The target is a NUDIX domain-containing protein from Synergistales, and the binder is a 65-residue minibinder.

Target sequence: MTGSLSYPMPIVFCFVLGEEQVLLHRRLKAPWNGSVTVPGGRKEWGETAREACIREVEEETGYRLLSLKLRGIAHIVSGGQEATGYYFSSDSYEGELKSSDEGESFWYSREGSMTLEGINPFYRLLAPRIFDGEAPLFEVKVESDEERILSFSFEDA
Starting binder, the first parent: HILSKEELLTKLYKFLKAQYEILKERYEYYKSKGLSEEDEEMWEEQLAEYKAAIFKVFLILKYGR

The predicted pose of the binder on its target:
Amino acid sequence: MTGSLSYPMPIVFCFVLGEEQVLLHRRLKAPWNGSVTVPGGRKEWGETAREACIREVEEETGYRLLSLKLRGIAHIVSGGQEATGYYFSSDSYEGELKSSDEGESFWYSREGSMTLEGINPFYRLLAPRIFDGEAPLFEVKVESDEERILSFSFEDA
Amino acid sequence: HILSKEELLTKLYKFLKAQYEILKERYEYYKSKGLSEEDEEMWEEQLAEYKAAIFKVFLILKYGR
Repeated sequence: MTGSLSYPMPIVFCFVLGEEQVLLHRRLKAPWNGSVTVPGGRKEWGETAREACIREVEEETGYRLLSLKLRGIAHIVSGGQEATGYYFSSDSYEGELKSSDEGESFWYSREGSMTLEGINPFYRLLAPRIFDGEAPLFEVKVESDEERILSFSFEDA
Repeated sequence: HILSKEELLTKLYKFLKAQYEILKERYEYYKSKGLSEEDEEMWEEQLAEYKAAIFKVFLILKYGR
């Protein structure tokens, strides 16, 4: 067995928050069409996670974020590969909400989102901490099979 | 129609998932009949390699370019 050089894929996510609402994004493109989570995507070379988050939210939703707060980091381990999730929240933005052939963005109740059909399991795990504006920054290790959570462990602050 | 990168990766993803399930079913069968510790390690290593490849292609398709 040879070890290969492998670097975790950096992915950003943003909980754009309104009054008792959260901005969700439904994927319309196969595979996994119908899955729902928050706006996000891969961080590109040379960006900070903050820069990537702002870019991804604008590309997917049309919103230009005016504020951004890092809420936590997830280390997602699956089958000898890893992804790093940077989770942000924002309650300040401008622009008009837009959708595309690849996905639709929509406001939804925070409470209702927890049982929404197609909601991402990582969303369900992390949303309660992020909805609590006083929760400390989290760091979590998640073992998964793709996005099915097998185990998780939060680091204490 | 010439297949796009996304179409080719989607086909690879589906192929890897199918091969993984076949391998997993074979492993479960042979394990129930009794495998040496060395053979179990060989099977588990091969299964892990498929899972790693599947996860990498999954990330590219869902979150990457």

Nothing here has been measured in a laboratory: the structures and the outcomes alike are computed, and every effect on binding is a prediction.

Step 1 is F58M, in the binder's second helix. Binding with F58M is predicted to improve. In the parent, F58 lies against the target's W32, E146 and E147, and M58 touches the same three residues. The one new contact is nearby, where the binder's F55 now also reaches the target's I76. Methionine is greasy like phenylalanine but more flexible, so it may settle more easily beside W32, though the contacts alone hardly explain the gain. M58 is carried forward.

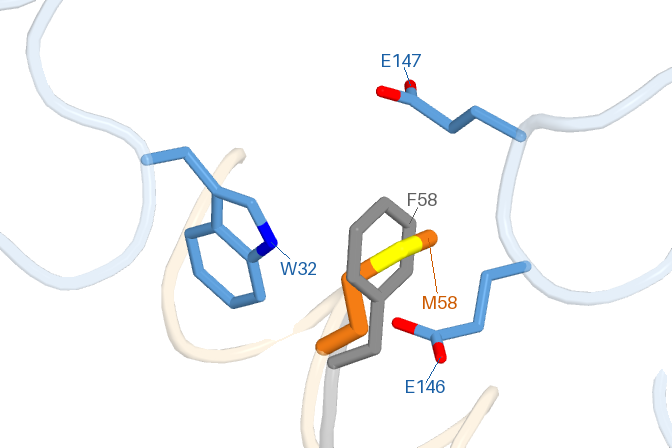
Close-up of F58M, with the old side chain in gray, the new one in orange and the target's W32, E146 and E147 in blue. These views use one predicted model apiece and draw its polar contacts as dashes; the text counts only contacts that most of the models share.

Step 2 is M58N, at the same position. Carrying M58N, the binder is predicted to be severely impaired in binding compared with the parent. M58 covers the target's W32, E146 and E147. For N58 the model cannot settle on a trustworthy placement, so there are no new contacts to read. Asparagine is shorter and polar, and probably makes a poor partner for the broad, greasy face of W32. The parent keeps M58.

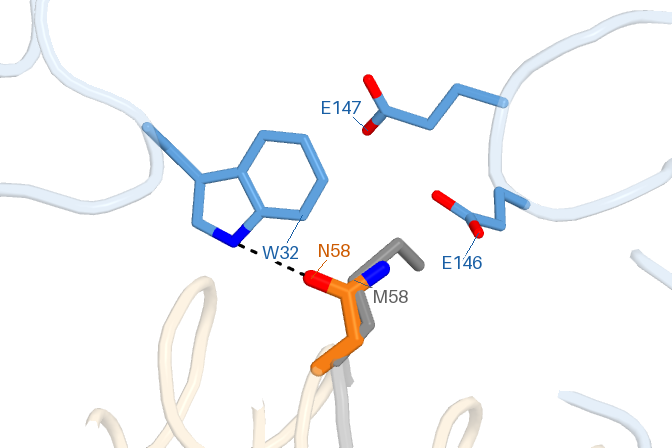
Close-up of M58N beside the target's W32, E146 and E147.

Step 3 combines K51R, K62S and Y63F, all in helix 2. Our model estimates that these changes together diminish binding greatly. In the parent, K51 only grazes the target's D145. K62 lies on W32 and E147 and forms a salt bridge with E147, while Y63 packs on I11 and F13, hydrogen-bonds to E147 and pairs backbone to backbone with R42. The variant's pose is too uncertain to show what replaces all this. One likely cost is K62S, since serine has no charge to offer E147, but the three changes are not separated. All are dropped.

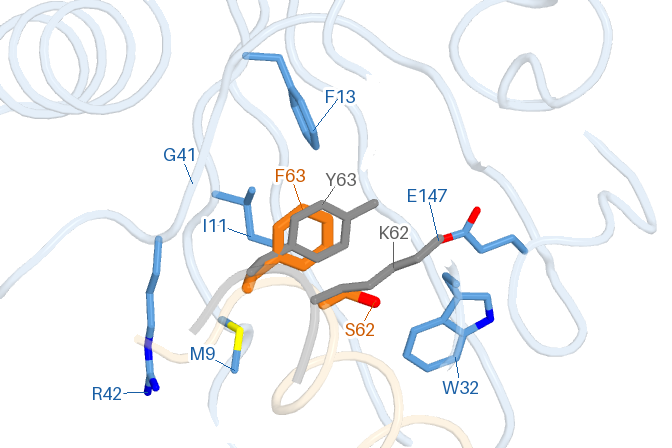
Close-up of Y63F and K62S, with the target's M9, I11, F13, W32, G41, R42 and E147.

Step 4 combines E6F in helix 1 with A52S and K56P in helix 2. Should these changes be made, recognition of the target is predicted to deteriorate. S52 does gain side-chain hydrogen bonds, one to the target's G79 backbone and one to Q81, where A52 merely packed on G80 and Q81. P56 still rests on Q81, as K56 did. E6, however, has a salt bridge with the target's K29, and F6 finds no lasting contact. Losing that charge pair may outweigh the new hydrogen bonds, although the mixture can't prove it. The parent stays as it was.

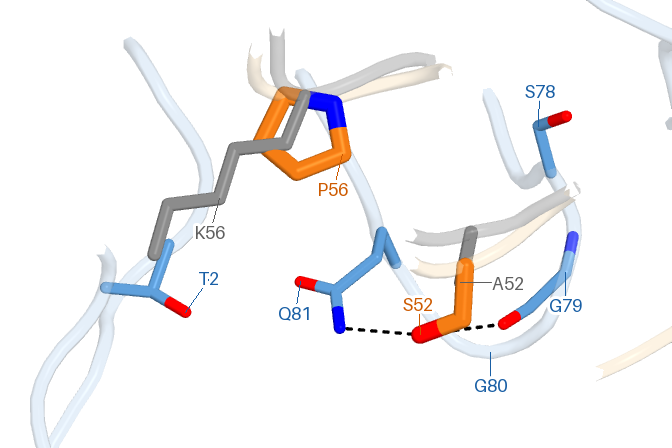
Close-up of A52S and K56P, with the target's T2, S78, G79, G80 and Q81.

Step 5 is R65H, at the binder's last residue. Following R65H, the target is predicted to be bound about as well as by the parent. R65 sits near the target's R27, two positive charges side by side, and H65 makes no stable contact at all. Relieving that repulsion brings no visible benefit, perhaps because the end of the chain contributes little either way. With nothing gained, R65 stays.

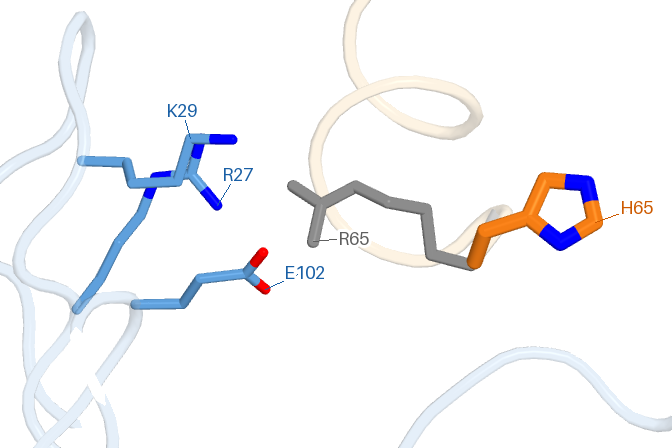
Close-up of R65H, with the target's R27, K29 and E102.

Step 6 combines E6L in helix 1 with I54L, F55Y and K62F in helix 2. Binding with these four changes is predicted to worsen dramatically. The parent's E6 and K62 form salt bridges with the target's K29 and E147. I54 leans on E146, and F55 covers I76, S78, Q81, E82 and E146. No reliable pose emerges for the variant, so the fate of these contacts is unknown. Leucine and phenylalanine cannot replace the two lost charges, which is a plausible part of the damage, but the blame can't be divided among four changes. None is kept.

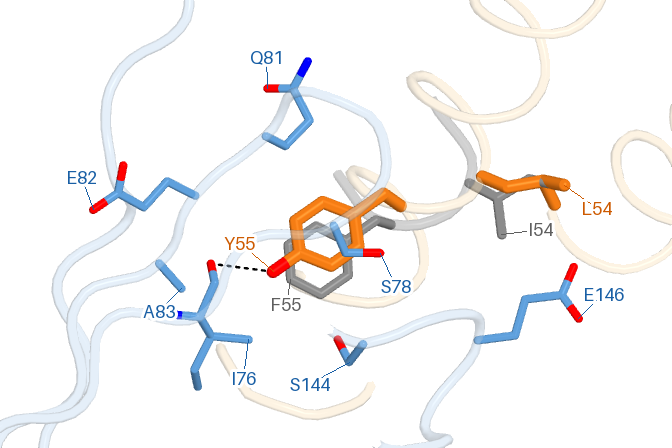
Close-up of F55Y and I54L, with the target's I76, S78, Q81, E82, A83, S144 and E146.

Step 7 combines K56Y, L61F and Y63F in helix 2 with R65K at the chain's end. Carrying them, the binder is predicted to be impaired in binding relative to the parent. Much of the packing survives: Y56 stays on the target's Q81, F61 adds P31 to W32, and F63 adds G41 to I11 and F13 while keeping its backbone pairing with R42. But F63 has no hydroxyl, so the hydrogen bond from Y63 to E147 is gone, and K62 no longer packs on E147 either. That weaker hold on E147 may be what costs binding. The parent is unchanged.

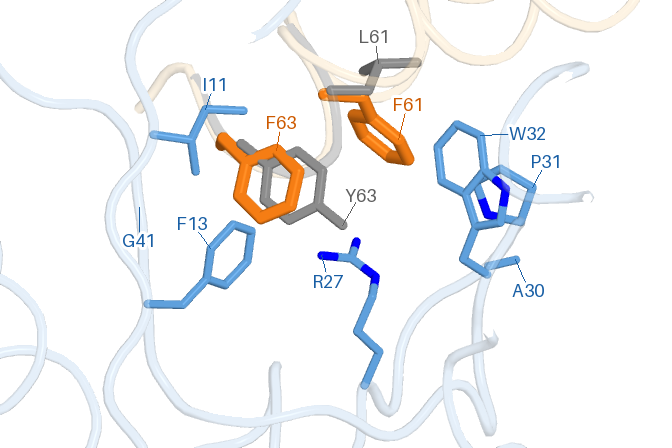
Close-up of Y63F and L61F, with the target's I11, F13, R27, A30, P31, W32 and G41.

Step 8 is A52G, in helix 2. Our model estimates that A52G boosts binding. A52 packs on the target's G80 and Q81, whereas G52 has only light contact with S78, G79 and Q81. At the same time, the binder's neighboring K51 comes to rest on G79. So a smaller residue with less contact of its own scores as the better one, and the likeliest reason is room: removing the methyl group may let the helix and the target's glycines sit together more comfortably. G52 joins the parent.

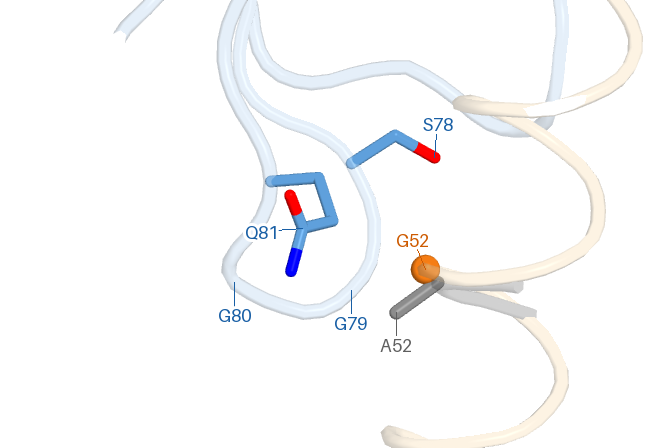
Close-up of A52G, with the target's S78, G79, G80 and Q81.

Step 9 combines T10I and E28D in helix 1 with K51V in helix 2. Should these changes be made, recognition of the target is predicted to improve. T10 only brushes the target's P31, and I10 packs on it properly. Position 28 has no steady contact before or after. V51 keeps the contact with G79 that K51 had. A compact, uncharged side chain may suit that glycine better than a long charged one, but the three changes arrive together and none can claim the gain. All three are carried forward.

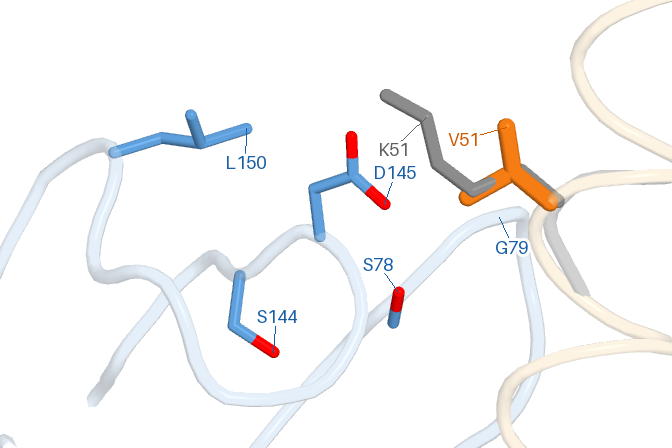
Close-up of K51V, with the target's S78, G79, S144, D145 and L150.

Step 10 combines I10L and K17I in helix 1 with G52D in helix 2. Following these changes, the target is predicted to be bound much worse than by the parent. I10 packs on the target's P31, K17 has a salt bridge with E146, and G52 lightly meets S78, G79 and Q81. The model finds no dependable arrangement for the variant. Isoleucine at 17 cannot pair with the charge on E146, which probably hurts, though D52 also puts bulk and charge where glycine had been. The parent keeps I10, K17 and G52.

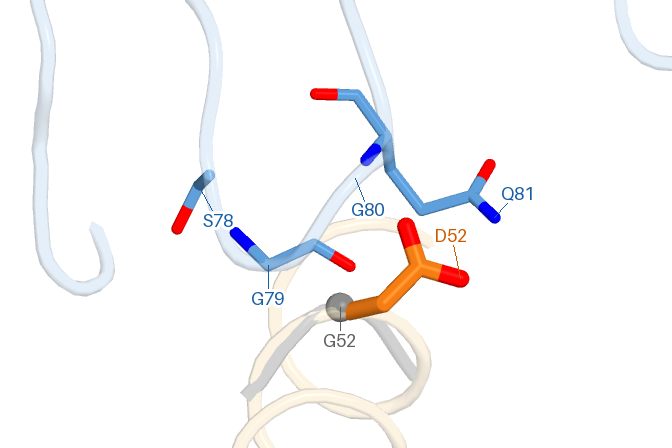
Close-up of G52D, laid onto the earlier design's pose, with the target's S78, G79, G80 and Q81.

Step 11 is R65N, back at the chain's end. Binding with R65N is predicted to hold steady. In the current parent, R65 forms a salt bridge with the target's E59, and N65 gives that up for faint contact with R42 and E44. Losing a charge pair at no predicted cost suggests that this one, at the very tip of the chain, is worth little. N65 is not adopted here.

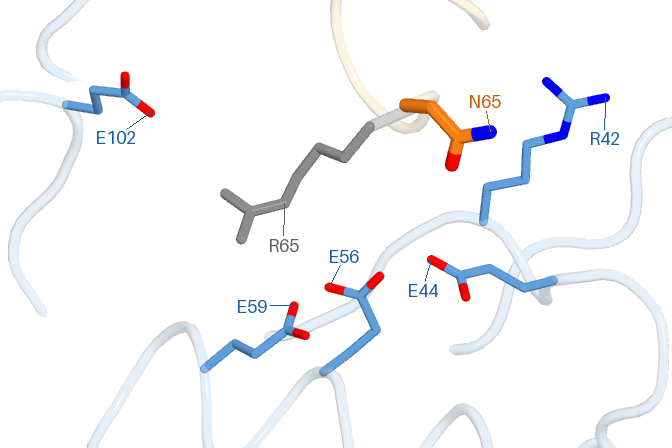
Close-up of R65N, with the target's R42, E44, E56, E59 and E102.

Step 12 combines Y13L in helix 1, V51Y and F55W in helix 2, and R65T at the end. Carrying them, the binder is predicted to be badly impaired in binding compared with the parent. Y13 packs on the target's W32 and E146 and hydrogen-bonds to E146. V51 sits on G79, and F55 spans I76, S78, Q81, E82, A83 and E146. The variant's placement can't be trusted, so its contacts stay unknown. Leucine cannot make Y13's hydrogen bond, one probable loss among several that can't be told apart. The parent stands.

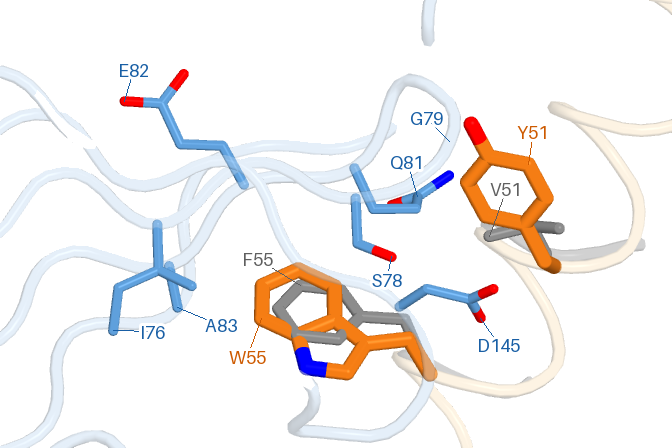
Close-up of F55W and V51Y, with the target's I76, S78, G79, Q81, E82, A83 and D145.

Step 13 is I10H, in helix 1. Our model estimates that I10H diminishes binding. H10 still packs on the target's P31, just as I10 does, so the difference lies elsewhere. The binder's K62 gains packing and a backbone hydrogen bond to the target's R27, while E6 loses its salt bridge with K29. That lost charge pair is the likeliest cost, and step 4, which also lost it, fell too. I10 stays.

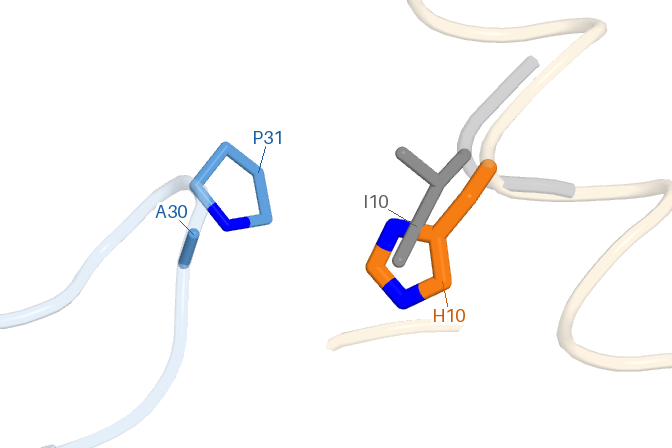
Close-up of I10H, with the target's A30 and P31.

Step 14 combines F55Y, K56L, L61W and K62Y, all in helix 2. Should these changes be made, recognition of the target is predicted to deteriorate severely. F55 covers the sheet residues I76, S78, Q81, E82 and A83 as well as E146, K56 lightly touches S6 and Q81, and L61 packs on W32. K62 also lies on W32 and has its salt bridge with E147. Again no believable pose comes back. Tyrosine at 62 lacks the positive charge E147 was paired with, a reasonable suspect, but only one of four. The parent is untouched.

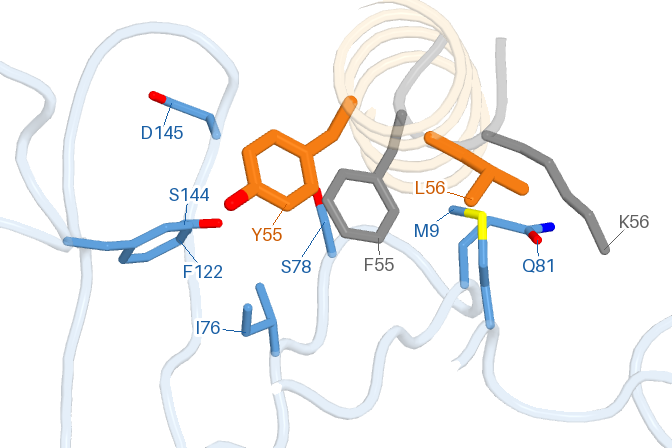
Close-up of F55Y and K56L, with the target's M9, I76, S78, Q81, F122, S144 and D145.

Step 15 combines I10T in helix 1 with V51T and L59V in helix 2. Following these changes, the target is predicted to be bound about as well as by the parent. T10 loses the target's P31, but the binder's Y13 now packs there. T51 stays on G79. V59 trades A83 for I11 and R42 while holding on to M9, which F55 and K56 now reach as well. These gains may simply offset the losses. The changes are set aside.

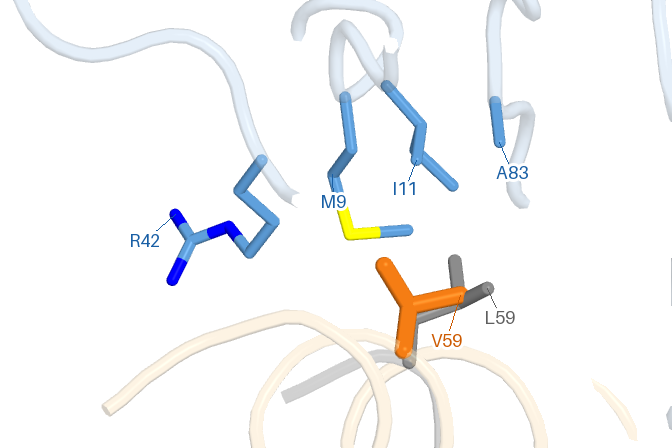
Close-up of L59V, with the target's M9, I11, R42 and A83.

Step 16 combines Y20R and S32A in helix 1, A48Y in helix 2 and R65N at the end. Binding with these changes is predicted to improve. Y20 had no steady contact; R20 forms a salt bridge with the target's D145, despite lying near the like-charged R148. A48 barely met G79, while Y48 packs on G79 and G80 and its side chain hydrogen-bonds to G80's backbone. V51 also gains D145. There are losses: I10 leaves P31, Y63 gives up its hydrogen bonds to R42 and E147, and R65's salt bridge with E59 goes. The new contacts at 20 and 48 probably outweigh them, though the four changes are not separated. All four are carried forward.

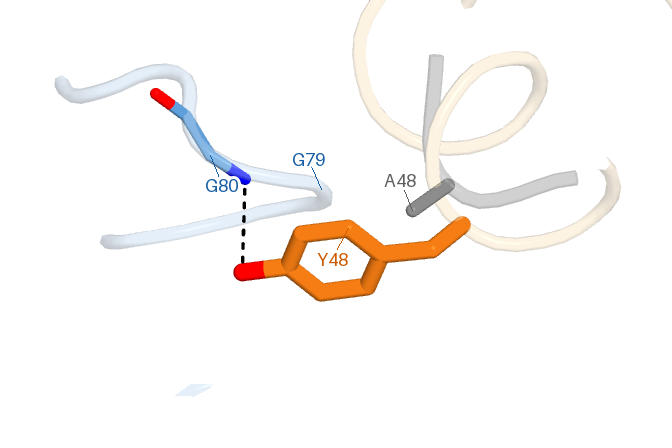
Close-up of A48Y, with the target's G79 and G80.

This is the best design overall, predicted to bind far better than the starting one.

Final binder sequence: HILSKEELLIKLYKFLKAQREILKERYDYYKAKGLSEEDEEMWEEQLYEYVGAIFKVMLILKYGN

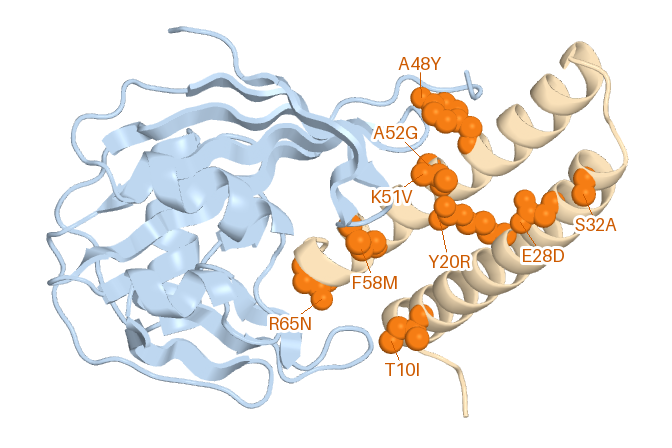
The whole final complex, with the target in pale blue, the binder in pale orange and the side chains that differ from the start as orange spheres.

What does this target want from a binder? First, the predictions favor charges matched to its own. In the final model, the binder's E6 pairs with the target's K29, K17 with E146, R20 with D145 and K62 with E147. Every set of changes that removed the charge at 6, 17 or 62 was predicted to do worse, always in company with other changes, so the pattern is suggestive rather than proven.

Second, W32 wants greasy cover. M58 and L61 provide it, alongside Y13, which also hydrogen-bonds to W32 and E146. Position 58 is the clearest case, since it was tested alone: methionine beats phenylalanine, and asparagine is to be avoided.

Third, the glycines at 79 and 80 want a close, uncluttered approach. Glycine at 52 beats alanine on its own, and the mixtures containing serine or aspartate there fared worse. Valine at 51 suits the spot, with threonine apparently tolerated, and Y48 can reach across both glycines from the side.

Fourth, the strand residues I76, S78, Q81, E82 and A83 are covered by F55, and no mixture that replaced it with tyrosine or tryptophan held up. L59 on M9 and A83 should stay greasy, and valine seems acceptable there. Y63 packs on M9, I11 and G41, and both mixtures with phenylalanine in its place lost ground.

Position 10 is less demanding, but histidine is best avoided. The last residue, 65, looks nearly free: histidine and asparagine each changed nothing when tried alone, so effort is better spent on the two helices.